# Mutating a minibinder at a strand edge of D,D-heptose 1,7-bisphosphate phosphatase

The edge of a β-sheet poses an awkward chemical problem. Its backbone offers hydrogen bonds to almost any strand, so a binder must get its specificity from side chains. At this site on D,D-heptose 1,7-bisphosphate phosphatase from Acidithrix, those side chains had to suit a mixture of hydrophobic, polar and charged neighbours.

Target sequence: MRAIFLDRDGVLIDNVVRSDQTVGSPRSRADVIINPLSVQFVESLRQLSYSVVVVTNQPDIARHLLSLNELLGINSLIANRIPGIESIATCIHDKDDGCTCRKPLPGMLTKAAKRLGIDLNQSWMIGDRSSDIEAGAACGVRSICVPSLLSHSRPRRTCESHYPHFQADDLIDALRIITANSI

Starting binder, 67 residues: MRPVLEEIDGKGKMPEEVKKILDEYDEDDPEEYDDKVNEYFEKYLPEDVKNIRFKILDKNTLLGIAE

Backbone model:
């Protein structure tokens, strides 16, 4: 089985630009803005026989800025709006918690692969941040960067990494890259 | 269409009641501990996520299965 690993925030939904100009994850269901390309993108991946696995860092839980109830509600809303998602893996640690799951560590990818029988060598990681590229590189998954989607703002290219990766302009371009480079 | 699975990794950042259950988790008798976790979330989950059944994967990780 082969998979597409997707970042949640900035890829399938917008990141939130806050009043102090910081950028972060939605903290309530009301903040969620679905990428209009997500439904067709995930459907196209399923038609190409990819399992679609979301992998997301949600440190706002550890920071007490997001309740587990709201996190589950946000993920449920996304899964209902975007049919074809196989799994959502969520790390609720902060960067200094010493976990193995928070990107750029590969733990969410490798654990999902073991549980679902995913061949990482035939799989891709799509994200908007260098930590997504690095998580893929750490477990042999090829990566595509897309510009980060921002609430009520133009997308912003934020992905920088010395590890090999592709740059795509959006999810349509990411699909083109996947189809051109899959064996 | 397959059910959506939610995998939550981060015992140390979970609600205190869930952390207690995971701290006492016995891999040889997981069903008792799965039941305790689900009783907690059934009490506190919003209506839009009440169709999720949790299993403990390990002392740090919950697997949520959409029904």
């Amino acid at each position: 089985m082969r998979a597409i690993f997707l970042d949640r925030d900035g890829v399938l939904i917008d990141n939130v630009v806050r009043s102090d100009q910081t950028v972060g994850s939605p903290r309530s269901r009301a903040d969620v803005i679905i990428n209009p390309l997500s439904v067709q993108f995930v459907e196209s991946l399923r038609q190409l026989s990819y399992s679609v696995v979301v992998v997301t860092n949600q440190p706002d839980i550890a920071r007490h800025l997001l309740s587990l109830n709201e996190l589950l509600g946000i993920n449920s809303l996304i899964a209902n709006r975007i049919p074809g998602i196989e799994s959502i893996a969520t790390c609720i640690h902060d960067k200094d918690d010493g976990c193995t799951c928070r990107k750029p560590l590969p733990g969410m990818l490798t654990k999902a692969a073991k549980r679902l029988g995913i061949d990482l060598n035939q799989s891709w990681m799509i994200g908007d941040r260098s930590s997504d590229i690095e998580a893929g590189a750490a477990c042999g998954v090829r990566s595509i960067c897309v510009p980060s989607l921002l609430s009520h703002s133009r997308p912003r290219r934020t992905c920088e990494s010395h590890y090999p990766h592709f740059q795509a302009d959006d999810l349509i371009d990411a699909l083109r890259i996947i189809t051109a480079n899959s064996i | 269409m397959r059910p959506v699975l939610e995998e939550i990794d981060g015992k140390g950042k979970m609600p205190e009641e869930v952390k207690k259950i995971l701290d006492e988790y016995d891999e040889d008798d997981p069903e008792e501990y799965d039941d305790k976790v689900n009783e907690y979330f059934e009490k506190y989950l919003p209506e839009d996520v009440k169709n999720i059944r949790f299993k403990i994967l390990d002392k740090n990780t919950l697997l949520g299965i959409a029904e």

All structures and binding outcomes described here were computed rather than measured.

In the starting model, the binder's first strand paired with the target's backbone from Glu86 to Ile92. The target's Leu68 and Leu72 offered a hydrophobic surface on one side, and its Lys111 and Arg115 offered positive charge on the other. Each variant was made from the running best and compared with it. Mutations always refer to the binder.

## L63W

Were the binder to take on L63W, the predicted result would be a loss of binding. Leu63, in the binder's third strand, had rested against the target's Arg115. With tryptophan there, no reliable binding arrangement emerged. The indole may have been too bulky, although the contacts could not establish that.

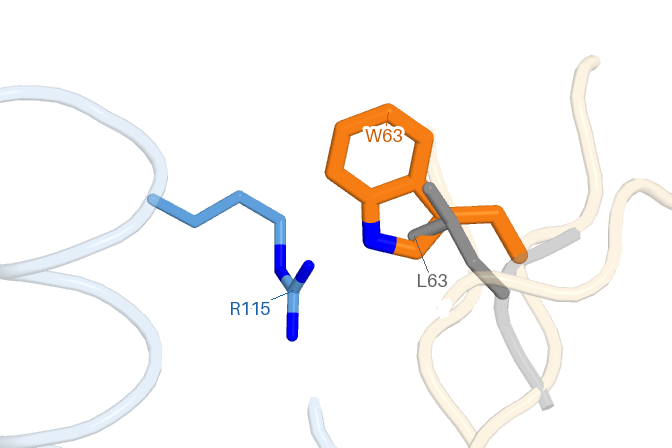
L63W is shown beside the target's Arg115, with the old side chain in gray, the new one in orange and target residues in blue. Dashes in these pictures mark polar contacts in a single prediction; some don't hold up in repeat predictions, and the text doesn't count them.

## G10F

The predicted affinity class for G10F was essentially unaltered. Gly10, in the loop after the binder's first strand, had only grazed the target's Ile92 and His93. Phenylalanine packed against Ile92, but the binder's Asp9 lost its backbone hydrogen bonds to the target's Thr90 and Ile92. New packing and poorer strand pairing may have cancelled out.

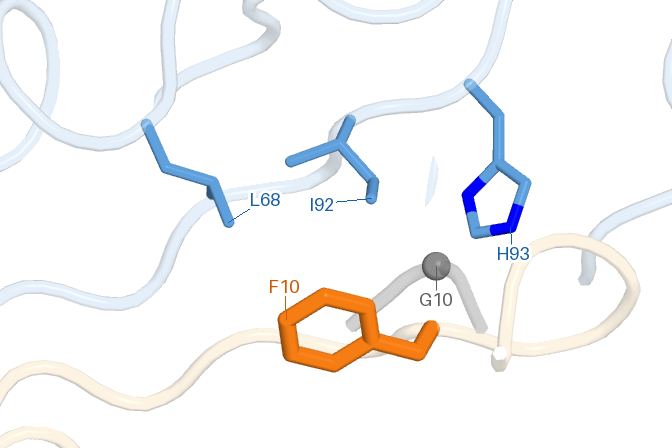
G10F is shown with the target's Leu68, Ile92 and His93.

## R2H

With R2H, the modelled association with the target seemed to hold. Arg2, near the binder's amino terminus, had sat close to the target's Arg46, a potentially repulsive pairing. Histidine made no lasting contact, and the binder docked differently, which made the effect of removing the charge hard to isolate.

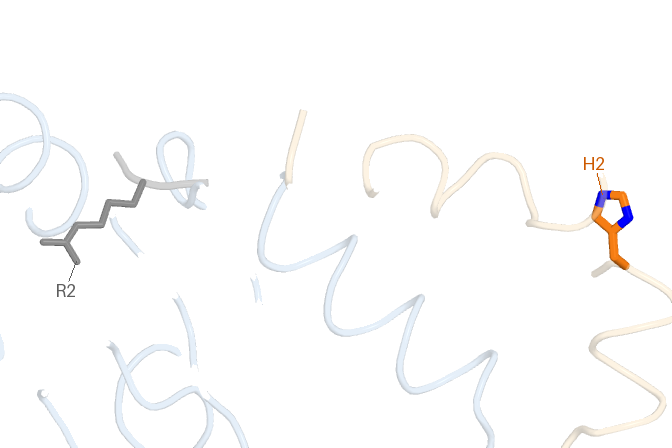
R2H is shown with the old binder laid onto the new pose and no target residue near enough to draw.

## L5W

Next came L5W, and predicted binding was largely unaffected by it. Leu5, in the binder's first strand, had formed backbone hydrogen bonds with the target's Glu86, Ser87 and Ile88 and packed on Ser87. Tryptophan kept these and also reached the target's Arg115. A large ring evidently fitted, but its extra contact brought no clear gain.

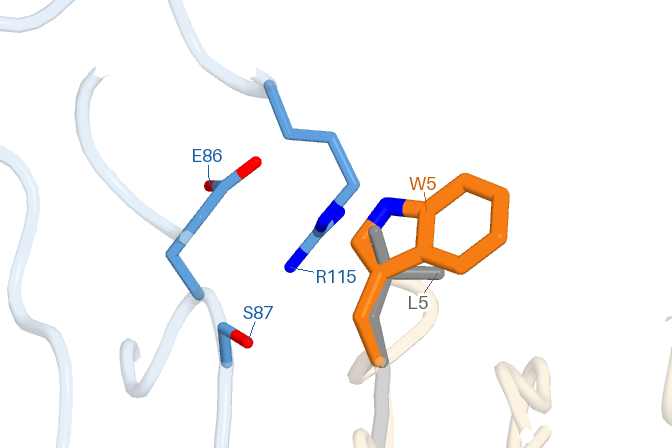
L5W is shown with the target's Glu86, Ser87 and Arg115.

## R2Y

Were the binder to carry R2Y, no real change in binding would be expected. Like histidine, tyrosine removed the positive charge near the target's Arg46, found no steady partner and came with a different pose. Together, these variants suggested that the repulsion was not a major limitation.

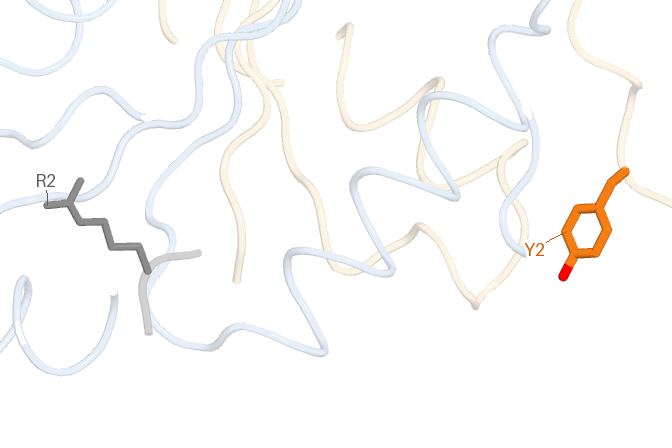
R2Y is shown with the old binder superimposed on the new pose and no target residue within drawing range.

## F54V

For F54V, the predicted affinity was compromised. Phe54, in the binder's second strand, had packed on the target's Leu72, and the valine variant could not be placed on the target with confidence. Valine suits a strand but has far less reach, so it probably left a gap in the hydrophobic cluster around Leu72.

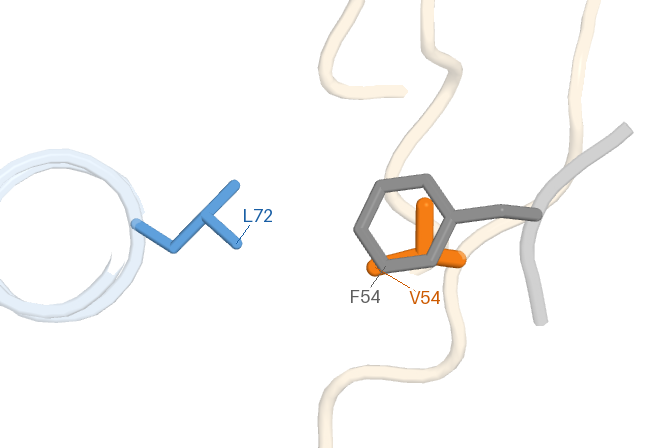
F54V is shown with the target's Leu72.

## E6Q

With E6Q, the modelled association seemed to improve. Glu6, in the binder's first strand, had merely brushed the target's Leu72, Asn75, Ser76 and Ile88. Glutamine hydrogen-bonded to the backbone of Leu72 and to Asn75 and Ser76, while packing on Leu72 and Asn75.

The two side chains are similar in size, but an amide can donate hydrogen bonds and is easier to bury than a carboxylate. That plausibly outweighed the packing lost between the binder's Val4 and Leu63 and the target's Ile88 and Arg115, respectively. This variant became the running best.

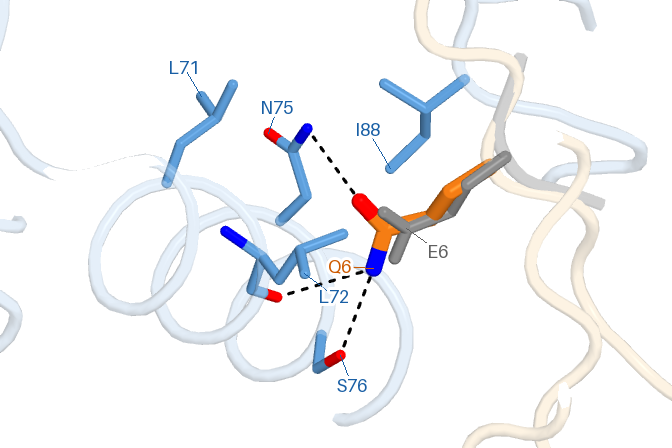
E6Q is shown with the target's Leu71, Leu72, Asn75, Ser76 and Ile88.

## Y44K

When Y44K was examined, computed binding was about the same. Tyr44, in the binder's second helix, had hydrogen-bonded to the target's Asn69 through a backbone interaction, and lysine did likewise. Such a bond need not depend on the binder's side chain, which may explain the tolerance. The binder's Pro15 lost its packing on the target's Leu68 without an evident net cost.

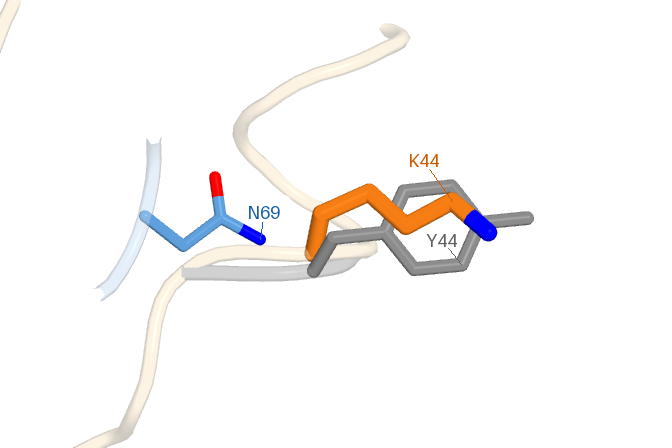
Y44K is shown with the target's Asn69.

## M14S

Were the binder to take on M14S, a large loss of binding would be predicted. Met14, in a binder loop, had made only glancing contact with the target's Leu68 and Ile92, yet the serine variant yielded no trustworthy pose. Those slight contacts did not explain so large an effect. Methionine may have supported the loop in a way that small, polar serine could not.

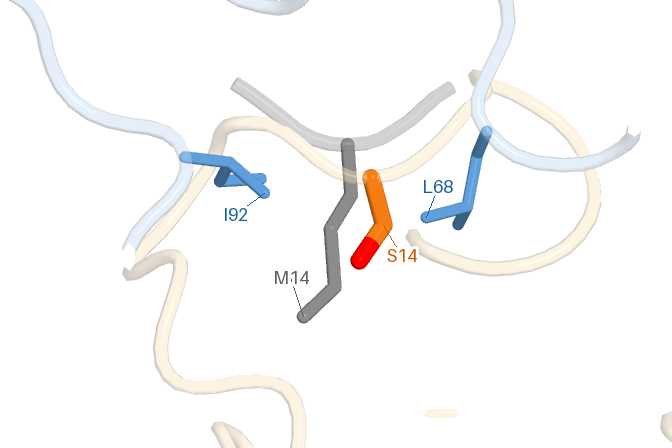
M14S is shown with the target's Leu68 and Ile92.

## P15A

The predicted affinity class for P15A was severely compromised. The binder's Pro15 had lain against the target's Leu68, and alanine left the docking uncertain. Proline both supplies a nonpolar ring and restricts the backbone, so the mutation may have cost packing and loop rigidity together.

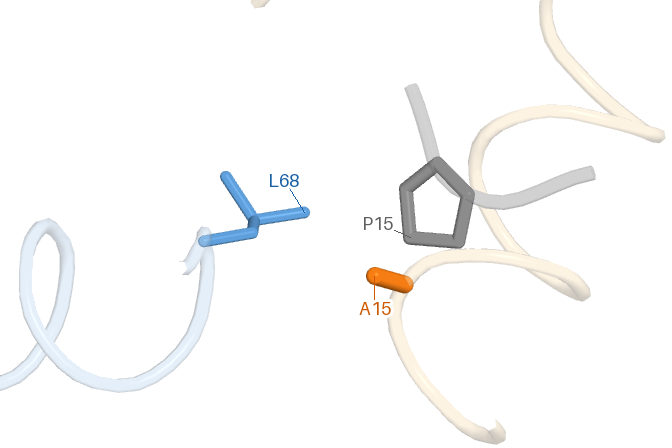
P15A is shown with the target's Leu68.

## L5Y

With L5Y, the modelled association seemed to improve greatly. Like leucine, tyrosine paired with the backbone of the target's Glu86 and Ile88 and packed on Ser87, so the contacts did not explain the gain.

Tyrosine favors strands, and its hydroxyl suits a partly exposed surface, which might have helped. Aromaticity alone was a doubtful explanation, since tryptophan had been neutral, albeit before E6Q. The running best now carried L5Y+E6Q.

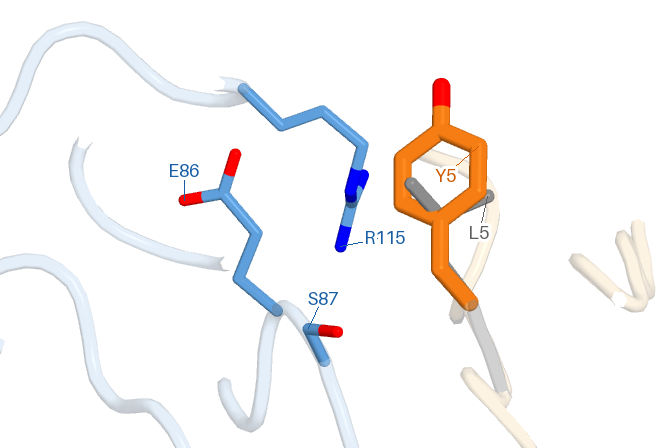
L5Y is shown with the target's Glu86, Ser87 and Arg115.

## K13Q

K13Q was examined next, and predicted binding was diminished by it. Lys13, in a binder loop, had packed on the target's Ala62, Ile92, His93 and Asp97 and formed a salt bridge with Asp97. Glutamine kept the packing on Ala62 and Ile92 but offered Asp97 only a neutral hydrogen bond. Lysine's length and terminal charge both appeared useful here.

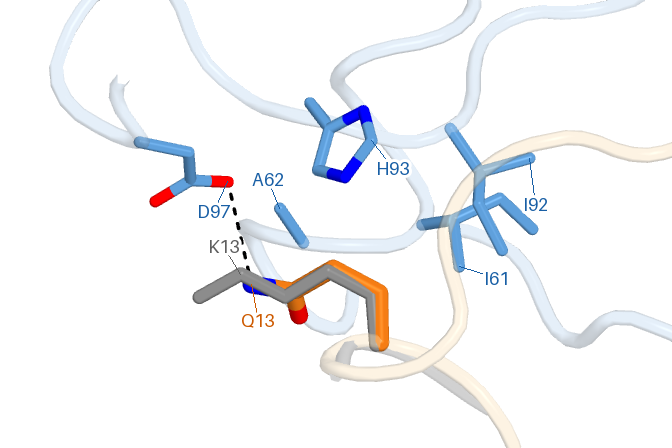
K13Q is shown with the target's Ile61, Ala62, Ile92, His93 and Asp97.

## D9T

Were the binder to adopt D9T, the expected result would be an improvement in binding. Asp9, in the binder's first strand, had paired with the backbone of the target's Thr90 and Ile92, packed on Cys101 and formed a salt bridge with Lys111. Threonine kept the pairing and packing but gave up the salt bridge, while the binder's Val4 lost contact with the target's Ala79.

The gain therefore did not come from an added contact. Threonine is β-branched and favors strands much more than aspartate does, so it may have steadied the paired backbone. The running best became L5Y+E6Q+D9T.

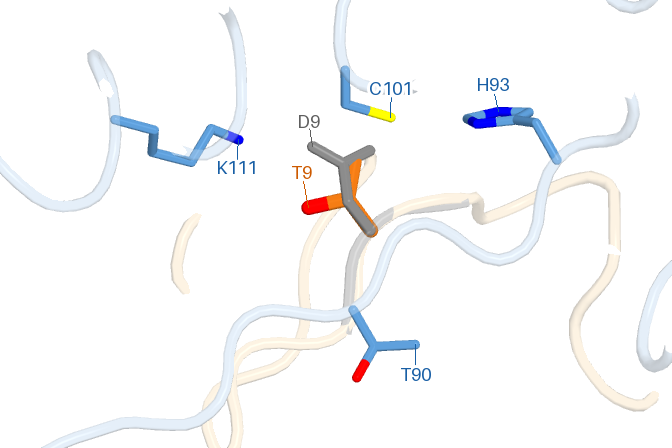
D9T is shown with the target's Thr90, His93, Cys101 and Lys111.

## E7R

For E7R, the predicted affinity was heavily compromised. Glu7, in the binder's first strand, had packed on the target's Ala89 and Lys111 and formed a salt bridge with Arg115. Arginine retained the backbone pairing with the target's Ile88 and Thr90 but placed a positive charge against Arg115.

The binder's Leu57 and Leu63 also lost their packing on Arg115, and its Thr61 lost a hydrogen bond to Lys111. Reversing the charge probably disrupted this whole side of the interface.

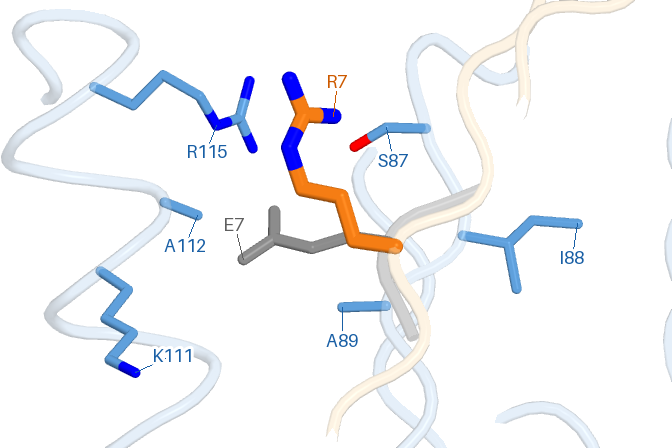
E7R is shown with nearby target residues, including Ala89, Lys111 and Arg115.

## I8V

With I8V, the modelled association seemed to hold. Ile8, in the binder's first strand, had touched the target's Leu72 and Ile92, whereas the shorter valine reached only Ile92. Valine preserved the hydrophobic, β-branched character, and other binder residues still covered Leu72, which may have made the loss affordable.

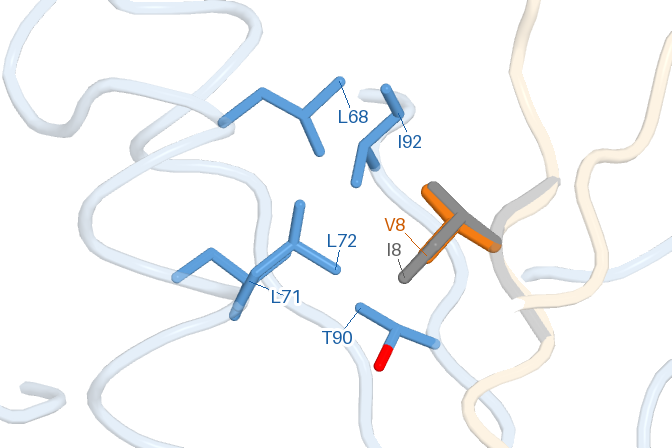
I8V is shown with the target's Leu68, Leu71, Leu72, Thr90 and Ile92.

## V37I

On testing V37I, predicted binding was essentially unaffected. Neither valine nor isoleucine at this position in the binder's second helix made a persistent target contact. A conservative change away from the interface had little obvious means of influencing it.

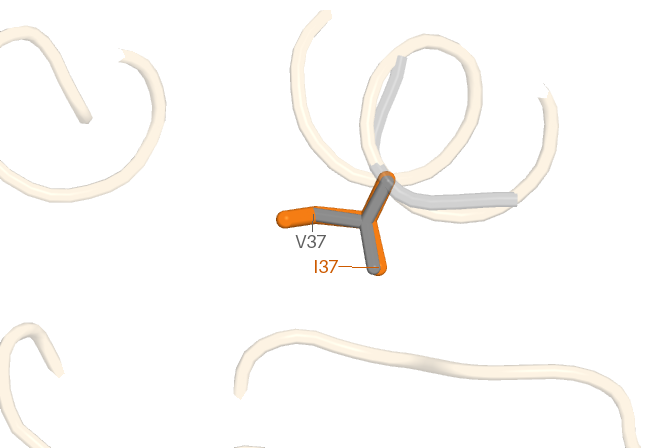
V37I is shown with no target residue close enough to draw.

## M14F

Were the binder to carry M14F, the predicted result would be weaker binding. Phenylalanine packed on the target's Leu68 and Ile92, which methionine had only skimmed. Other contacts formed too, including a backbone hydrogen bond between the binder's Lys11 and the target's His93, although the binder's Leu57 left the target's Arg115.

The added contacts did not account for the decline. Since serine had also fared poorly, this loop position may have needed a side chain that was both hydrophobic and flexible.

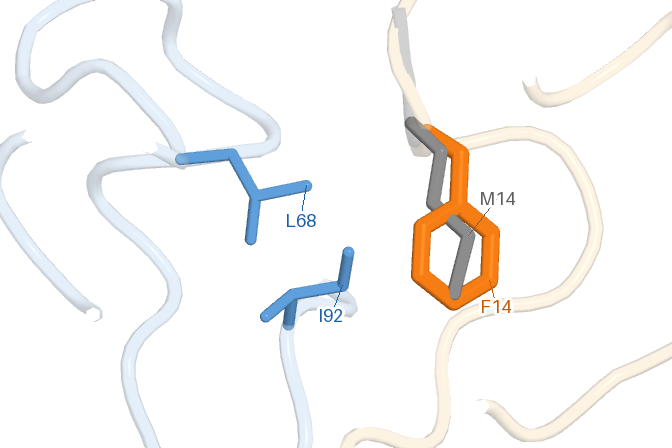
M14F is shown with the target's Leu68 and Ile92.

## P15L

The predicted affinity class for P15L was sharply compromised. Leucine lost proline's packing on the target's Leu68 and made no stable contact of its own, although the binder's Val4 regained the target's Ala79. Both alanine and leucine had now done badly, while Y44K had lost the Leu68 contact at no clear cost. Proline's control of loop shape was therefore the likelier explanation.

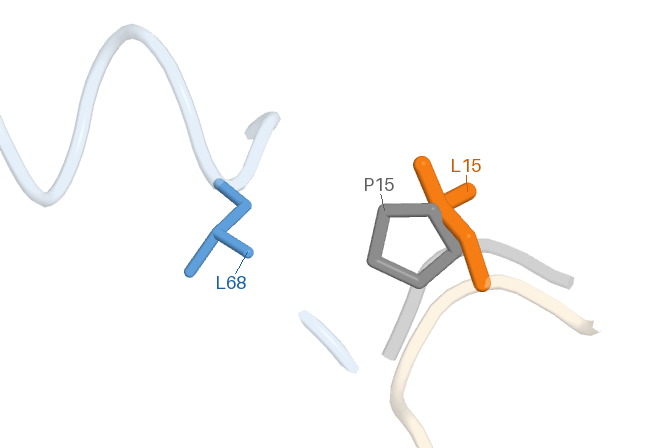
P15L is shown with the target's Leu68.

## The final design

The best design overall carried L5Y+E6Q+D9T, all in the first strand. It was predicted to bind far better than the starting design, with a confidently modelled interface in which the binder's Tyr5 packed on the target's Glu86, Ser87 and Arg115.

Final sequence: MRPVYQEITGKGKMPEEVKKILDEYDEDDPEEYDDKVNEYFEKYLPEDVKNIRFKILDKNTLLGIAE

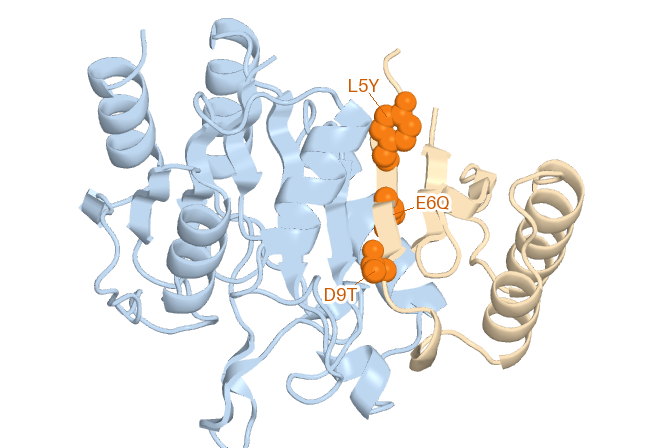
The whole final complex is shown with the target in pale blue, the binder in pale orange and the side chains that differ from the start as orange spheres.

## What this target wants from a binder

The predictions favored a binder strand, positions 5 to 9, paired with the target's backbone from Glu86 to Ile92. Along it they favored tyrosine at 5, glutamine at 6 to hydrogen-bond with the target's Leu72, Asn75 and Ser76, and glutamate at 7 facing its Arg115. Position 8 accepted isoleucine or valine, and position 9 preferred threonine to aspartate, even at the price of a salt bridge.

Around that strand, the predictions favored keeping the binder's Lys13 against the target's Asp97, Phe54 against Leu72 and Leu63 against Arg115, with flexible Met14 and rigid Pro15 in the loop. Binder positions 2, 10, 37 and 44 tolerated the substitutions tried. The changes to avoid, by these predictions, were a positive charge at 7, loss of the charge at 13, replacement of Met14 or Pro15, a small side chain at 54 and a bulky ring at 63.